Side-chain replacements in a nanobody against Clp

A methionine on a helix, with a proline beside it, marks the site considered here on the CRP-like protein Clp from Pseudomonadota. The binder is a nanobody of 112 residues, numbered sequentially along the chain rather than by an antibody scheme. All structures and outcomes below are a model's predictions, and none comes from an experiment.

Target sequence: MLITKSGYMSTPSSNCGDCELCTKMVDNRRVRIQSEEIKAIENIIDSHIMIEKNQTVFKAGATFQHLYTVHSGMFKSVYLTQQGDERIVDIFIPGQVMGFDGIHEGKYKTTVKAVSSGSYCVIPFYPLQELAMKHRDIQNRVMKMMSEKIIQFEIVHSEYNAKQKLVSFVKDVSDLYYSRGFSASQFPFQVSQRDLANYLGLAEETLSRTFTKLKKNNILALADQQITIIDMPRFLQILE

Starting nanobody: EVQLVESGGGLVQAGGSLRLSCVASGIWFHYREIAWYRQPPGNERDWVATISQDMPYYADSVKGRFTVSRDNAKNTLYLQMNSLEPEDTATYYCWDNGSKIWGQGTLVTVSS

Predicted complex (target, then binder):
Amino acid sequence: MLITKSGYMSTPSSNCGDCELCTKMVDNRRVRIQSEEIKAIENIIDSHIMIEKNQTVFKAGATFQHLYTVHSGMFKSVYLTQQGDERIVDIFIPGQVMGFDGIHEGKYKTTVKAVSSGSYCVIPFYPLQELAMKHRDIQNRVMKMMSEKIIQFEIVHSEYNAKQKLVSFVKDVSDLYYSRGFSASQFPFQVSQRDLANYLGLAEETLSRTFTKLKKNNILALADQQITIIDMPRFLQILE
Amino acid sequence: EVQLVESGGGLVQAGGSLRLSCVASGIWFHYREIAWYRQPPGNERDWVATISQDMPYYADSVKGRFTVSRDNAKNTLYLQMNSLEPEDTATYYCWDNGSKIWGQGTLVTVSS
């Protein structure tokens, strides 16, 4: 079963063209690239898979063969400590690509699980790599996505305090939804405070107090798995 | 290019009402979020109201007196201000959350 803009559809690969591989930024908006190279990417997309909360996309140690794009819902990348606790190393939203951690050694380093009901598309890596060898803009797009991941990880290790880490993460999600033609100030936010605190390297209680303070000051609200940025200028000022 | 133009400001007696308009150009989205701010003389800009999709949010100081609304066909955000007080005297600005652009403002003066 496939999910499209207007509902369900039976075509396995045609609904996966809105990912970061098949779009570009024009005036802060993602638009579909209308080139033969991008049509070739759409043709190698293998399938569109529905997934439920807590189900696994791929496991650490599995042989690397695919990248995956989020079509709907949220996903998390985790590894288990020796004590069996999850350490959250990435969170993915619609349009983002998962599985880059498998390229280096040919095996996935983390396990990726759905945070919510959702769907993803499967991209066979070696056919994509062959296309990238023939087409410079495909190669450049893959490199840009990896570069963006490096920058994203810098926030977790930054000098930012707890409020700044939360706001930086929420701003990144806001910017991604806005670039796809959706609201910049109101969007789905299905990750739990426990998982988000884990990802940001914060105590859960610290993150909870941070959300409460921002809500009390009419800057940010979280309700029904949705964030609302109430006072966008003051929200942005927190990062200055 | 996004452009925001406020209008409807003026002089009004305490207890009176006034309706501000913010006309947006360069925006086609029905769900675009535009907010009202105000800057009292000699003070910083203060948040007044935001409409996000169809959900309004208000500062405590204006709750129950001000109503924000929009007409998507006209790309216009409205601020209905009732029971005005001298403390509401300010230049009122609109702000577009997406483009992060301010309007030029419209002056509201509430006399005693």

Each trial makes a replacement in the incumbent, the best design so far, and is judged against it.

Trial 1. What does S99R, in the nanobody's CDR3, do to the starting design?

Prediction: A gain, and R99 is carried forward. The starting design has no reliable placement on Clp, whereas the variant docks with a salt bridge from R99 to target D27. The long, positive side chain plausibly supplies an anchor that serine cannot.

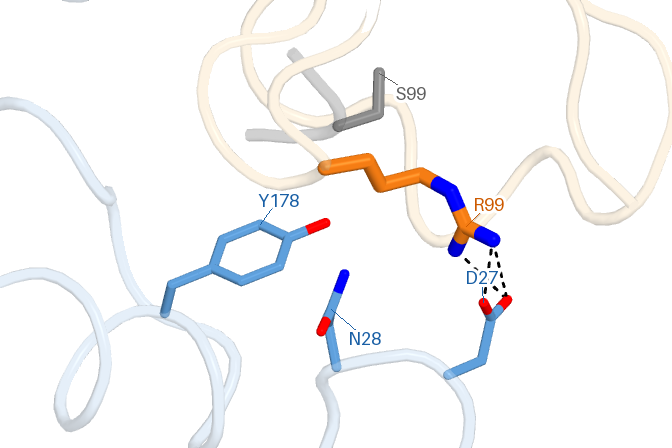
S99R near target D27, N28 and Y178, with the old side chain gray, the new one orange and target residues blue. Dashes in these pictures mark polar contacts in a single prediction; the text goes by what most predictions agree on, which may be fewer bonds.

Trial 2. How does G98T, next door in CDR3, fare?

Prediction: A large loss. Glycine only grazes target N28, Y178 and A184, and with threonine the nanobody has no convincing placement. The loop may need glycine's small size or backbone freedom.

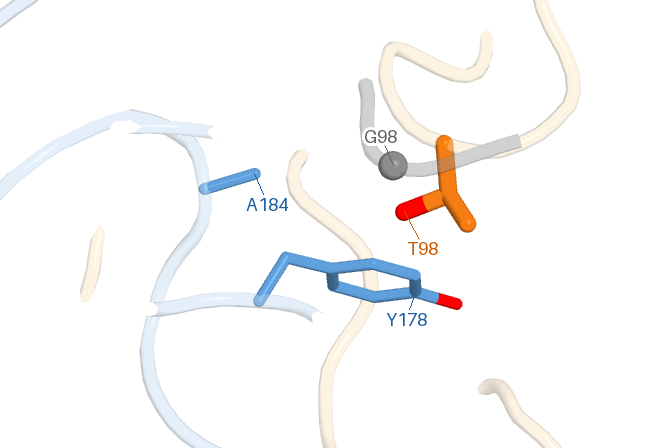
G98T with target Y178 and A184.

Trial 3. What follows from K100T in CDR3?

Prediction: The replacement is deleterious. Lysine forms a salt bridge with target D175 and lies against L236, while the shorter, uncharged threonine keeps no lasting contact.

The nanobody also shifts. Its Y37 trades a hydrogen bond to target D231 for one to the M232 backbone, its Y31 backbone bonds to target R29, and its W47 meets target D231. These additions apparently fail to compensate, as binder Y57 also loses its hydrogen bond to target Q186 and binder W95 leaves target M232.

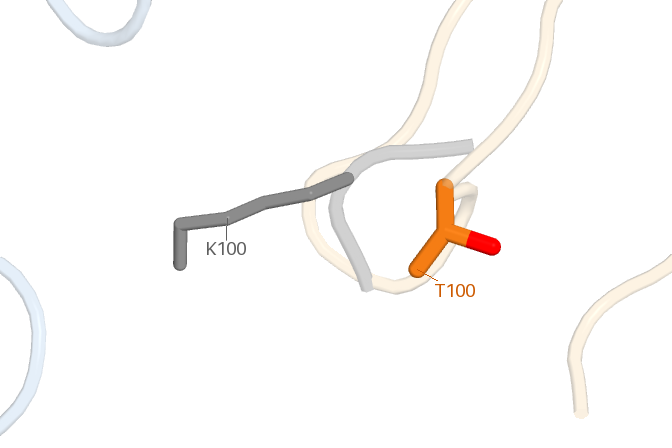
K100T, with the old binder laid onto the new pose and no target residue near enough to draw.

Trial 4. Does N97Q, lengthening a CDR3 side chain by one carbon, matter?

Prediction: It is beneficial, and Q97 joins the incumbent. Asparagine simply rests against target M232. Glutamine keeps that contact and adds hydrogen bonds to target S185 and the backbone of I229 and M232, probably because its amide reaches farther.

In the shifted pose, binder W47 meets target N218 and D231, and binder T50 bonds to the target's I230 backbone. Hydrogen bonds from binder E33 to the target's A184 backbone and from binder Y57 to target Q186 disappear, as does the contact of binder W95 with target L236.

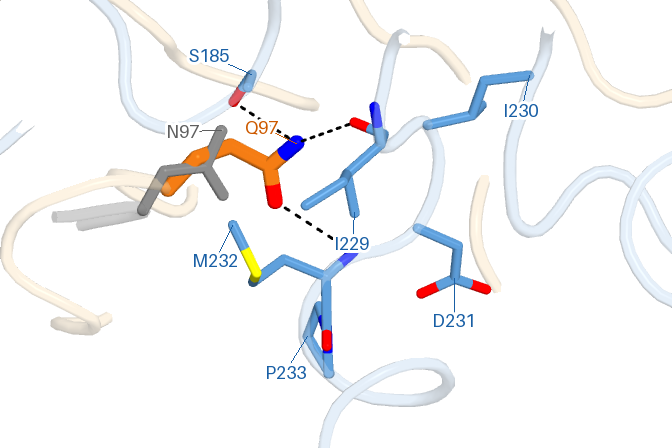
N97Q with target S185 and I229 through P233.

Trial 5. What happens when G98K adds a positive charge to CDR3?

Prediction: The effect is strongly deleterious. Glycine's faint contact with target Y178 and A184 gives way to a complex with no dependable arrangement. Uncharged threonine does the same, so charge alone is an unlikely cause.

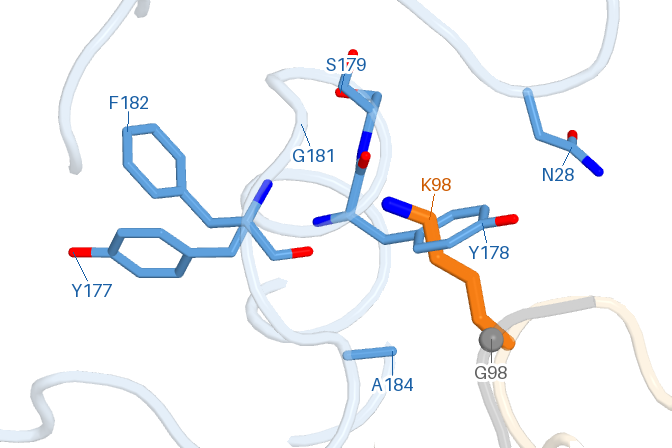
G98K laid onto the earlier pose, among target residues including N28, Y178 and A184.

Trial 6. How does W95I, exchanging hydrophobic residues in CDR3, turn out?

Prediction: A large loss. Tryptophan lies against target M232 and P233, and the isoleucine variant finds no settled position. A broad ring can presumably cover this nonpolar patch in a way that a small, branched side chain cannot.

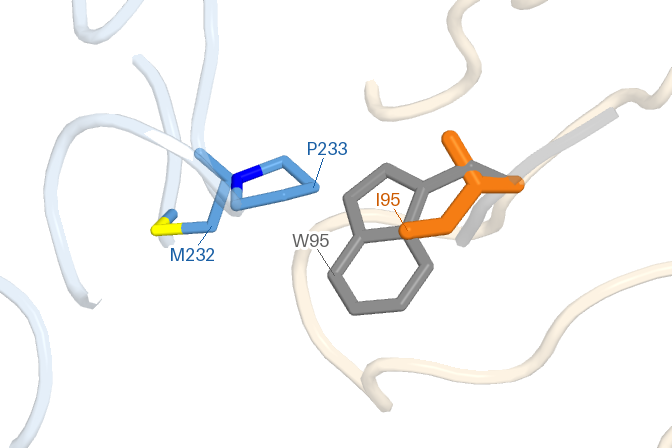
W95I with target M232 and P233.

Trial 7. What is the effect of G98V in CDR3?

Prediction: A loss. Valine presses against target Y178, which glycine only brushes, and binder S52 gains a hydrogen bond to target S185. However, binder W95 comes off target M232, which may cost more than the new contacts return.

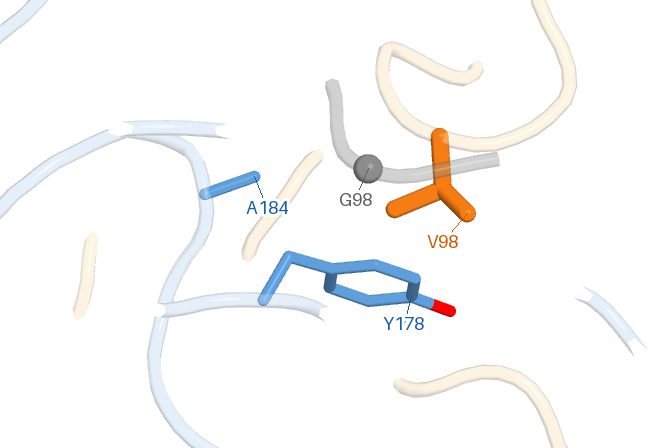
G98V with target Y178 and A184.

Trial 8. What does Q53H do in CDR2?

Prediction: It is strongly deleterious. Glutamine sits against target Q186, while the histidine variant cannot be placed with confidence. A rigid ring may fit poorly where a flexible chain can adjust.

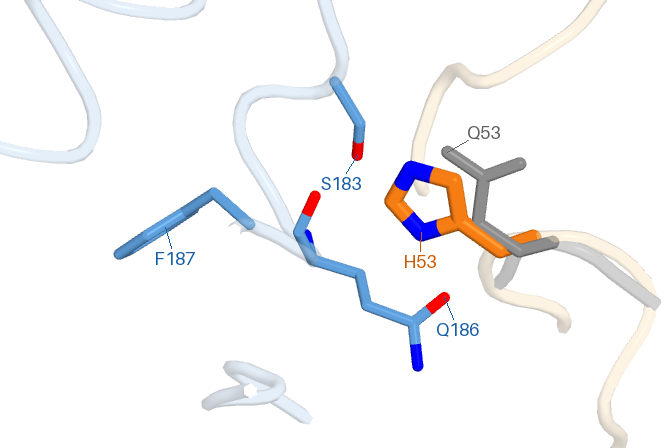
Q53H laid onto the earlier pose, with target S183, Q186 and F187.

Trial 9. How does Y57H, another CDR2 replacement, compare with the incumbent?

Prediction: It brings a loss. Tyrosine spans target T228 and I230, but histidine reaches only I230. The smaller, more polar ring seems to cover this surface less well.

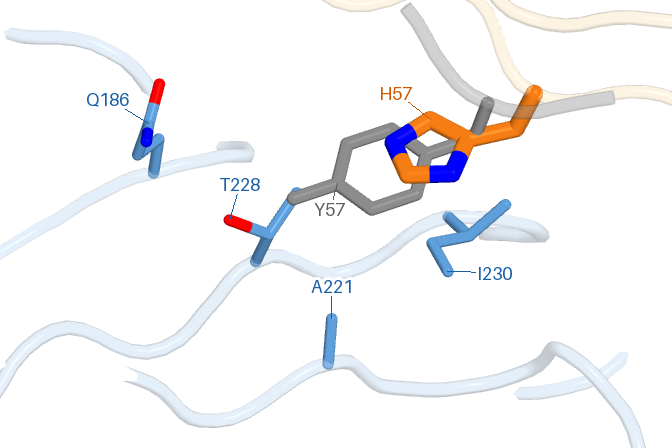
Y57H with target Q186, A221, T228 and I230.

Trial 10. What comes of S52Y, which puts an aromatic ring into CDR2?

Prediction: A large loss. Serine lightly touches target S183, S185, Q186 and T228. Tyrosine lies against target S185 and T228 and hydrogen-bonds to the backbone of I229 and I230, while binder W95 regains target L236. Yet binder W47 leaves target N218 and D231, and binder T50 loses its bond to the I230 backbone. The ring appears to win its contacts at its neighbours' expense.

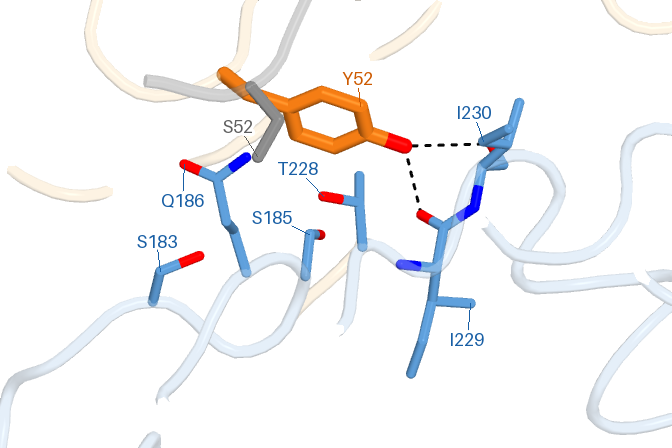
S52Y with target residues including S185, T228, I229 and I230.

Trial 11. What about S52D at the same position?

Prediction: This too is strongly deleterious. Serine's light contacts give way to no reliable docking at all. Taken with tyrosine, aspartate suggests a spot with little tolerance for bulk or negative charge.

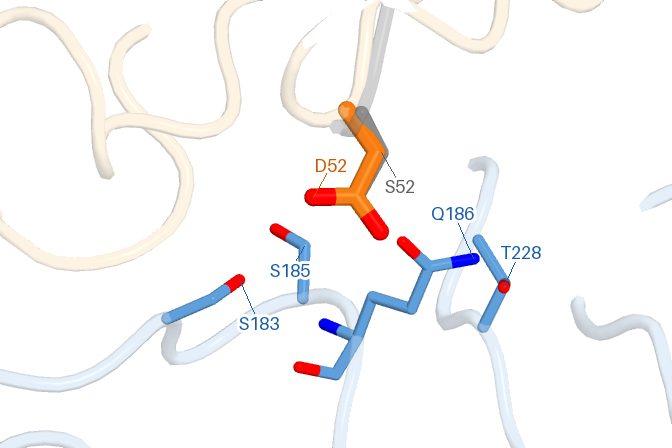
S52D laid onto the earlier pose, with target S183, S185, Q186 and T228.

Trial 12. How does the design respond to Y31D in CDR1?

Prediction: A gain, so D31 enters the incumbent. Tyrosine rests on target S183, whereas aspartate only skims target Y178. These contacts do not explain the improvement.

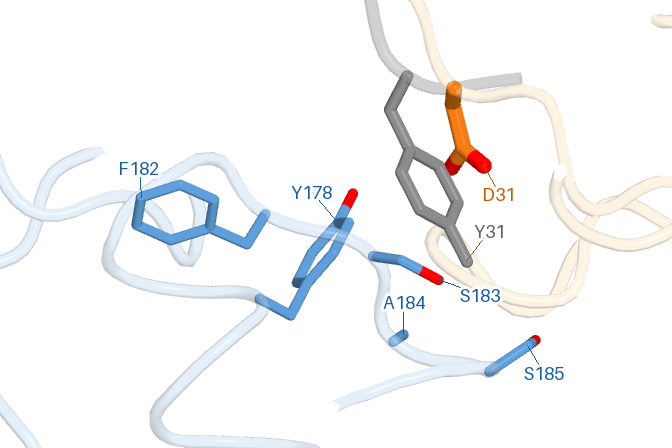
Y31D with target Y178 and F182 through S185.

Trial 13. What happens when Q53G removes a CDR2 side chain?

Prediction: The replacement is about neutral, and the incumbent keeps Q53. Glutamine now both touches target Q186 and hydrogen-bonds to its backbone. Glycine hardly reaches it, and binder Q97 loses its bond to target S185. These contacts seem dispensable, so histidine's problem here is more likely its own fit than the absence of glutamine.

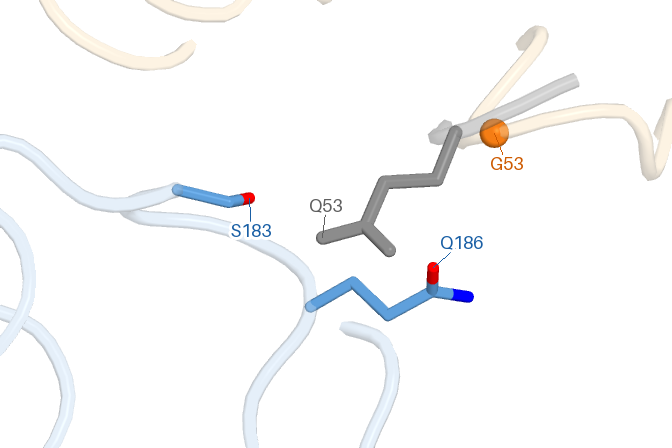
Q53G with target S183 and Q186.

Trial 14. What does a negative charge in CDR3, through G98D, bring?

Prediction: A loss. Aspartate leans on target Y178 and hydrogen-bonds to the backbone of A184, residues that glycine scarcely meets. Meanwhile binder T50 no longer packs against target I230, suggesting that a side chain here disturbs the fit elsewhere.

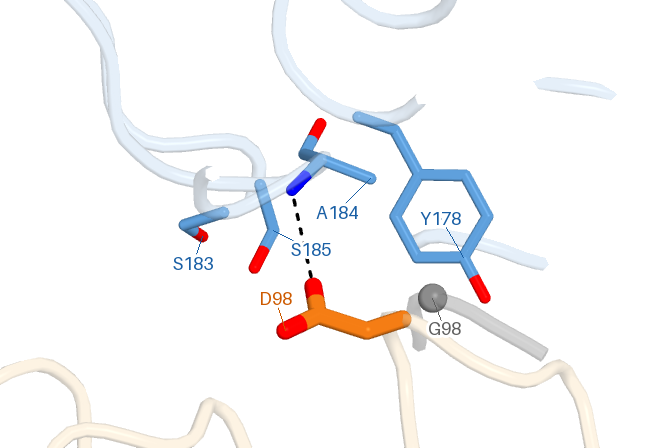
G98D with target Y178, S183, A184 and S185.

Trial 15. How does the bulkier G98W fare?

Prediction: It is strongly deleterious. In place of glycine's slight contacts, tryptophan lies against target R29 and Y178, and its backbone hydrogen-bonds to Y178. Binder Q97, however, loses a bond to the target's I230 backbone. Accommodating the ring may pull the adjacent part of CDR3 out of position.

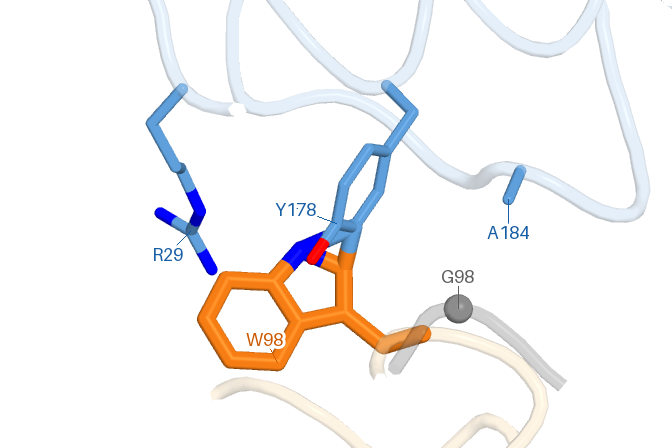
G98W with target R29, Y178 and A184.

Trial 16. What is the result of F29H in CDR1?

Prediction: Essentially no change, and F29 stays. The binder's phenylalanine rests against target R29, which histidine only just reaches. That contact probably contributes little.

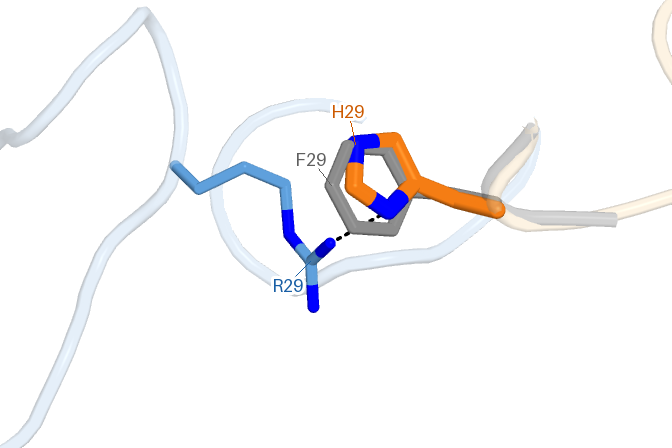
Binder F29H with target R29.

The best design overall carries Y31D, N97Q and S99R. It is a large predicted gain over the start, although confidence in its modelled interface is only moderate.

Final nanobody: EVQLVESGGGLVQAGGSLRLSCVASGIWFHDREIAWYRQPPGNERDWVATISQDMPYYADSVKGRFTVSRDNAKNTLYLQMNSLEPEDTATYYCWDQGRKIWGQGTLVTVSS

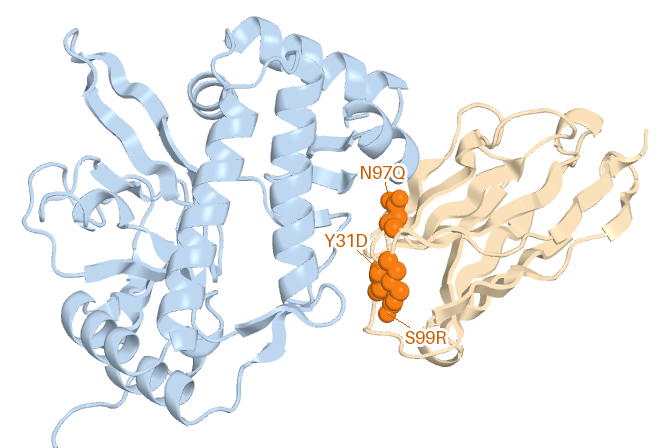
The final complex, with the target pale blue, the binder pale orange and side chains that differ from the start as orange spheres.

What does this target want from a binder? The predictions favor a CDR3 built around the target's M232 helix. That means a broad aromatic at binder position 95 to cover M232 and P233, a glutamine at 97 long enough to reach the nearby target backbone, and a lysine at 100 to pair with target D175. Arginine is preferred to serine at 99, although in the final model it sits near the like-charged target R29, so its early salt bridge is an uncertain explanation.

Around this core, the predictions favor tyrosine at binder position 57, over target A221, T228 and I230, and aspartate over tyrosine at 31. Binder Y37, W47, T50 and W102 line the target stretch from I230 to P233, and binder E33 bonds to target S183, but no trial replaces them.

The changes to avoid are shrinking binder W95, Y57 or K100, putting bulk or negative charge at 52, and placing histidine at 53. Above all, the predictions favor keeping glycine at 98, where every replacement tried is deleterious, even those that add contacts of their own.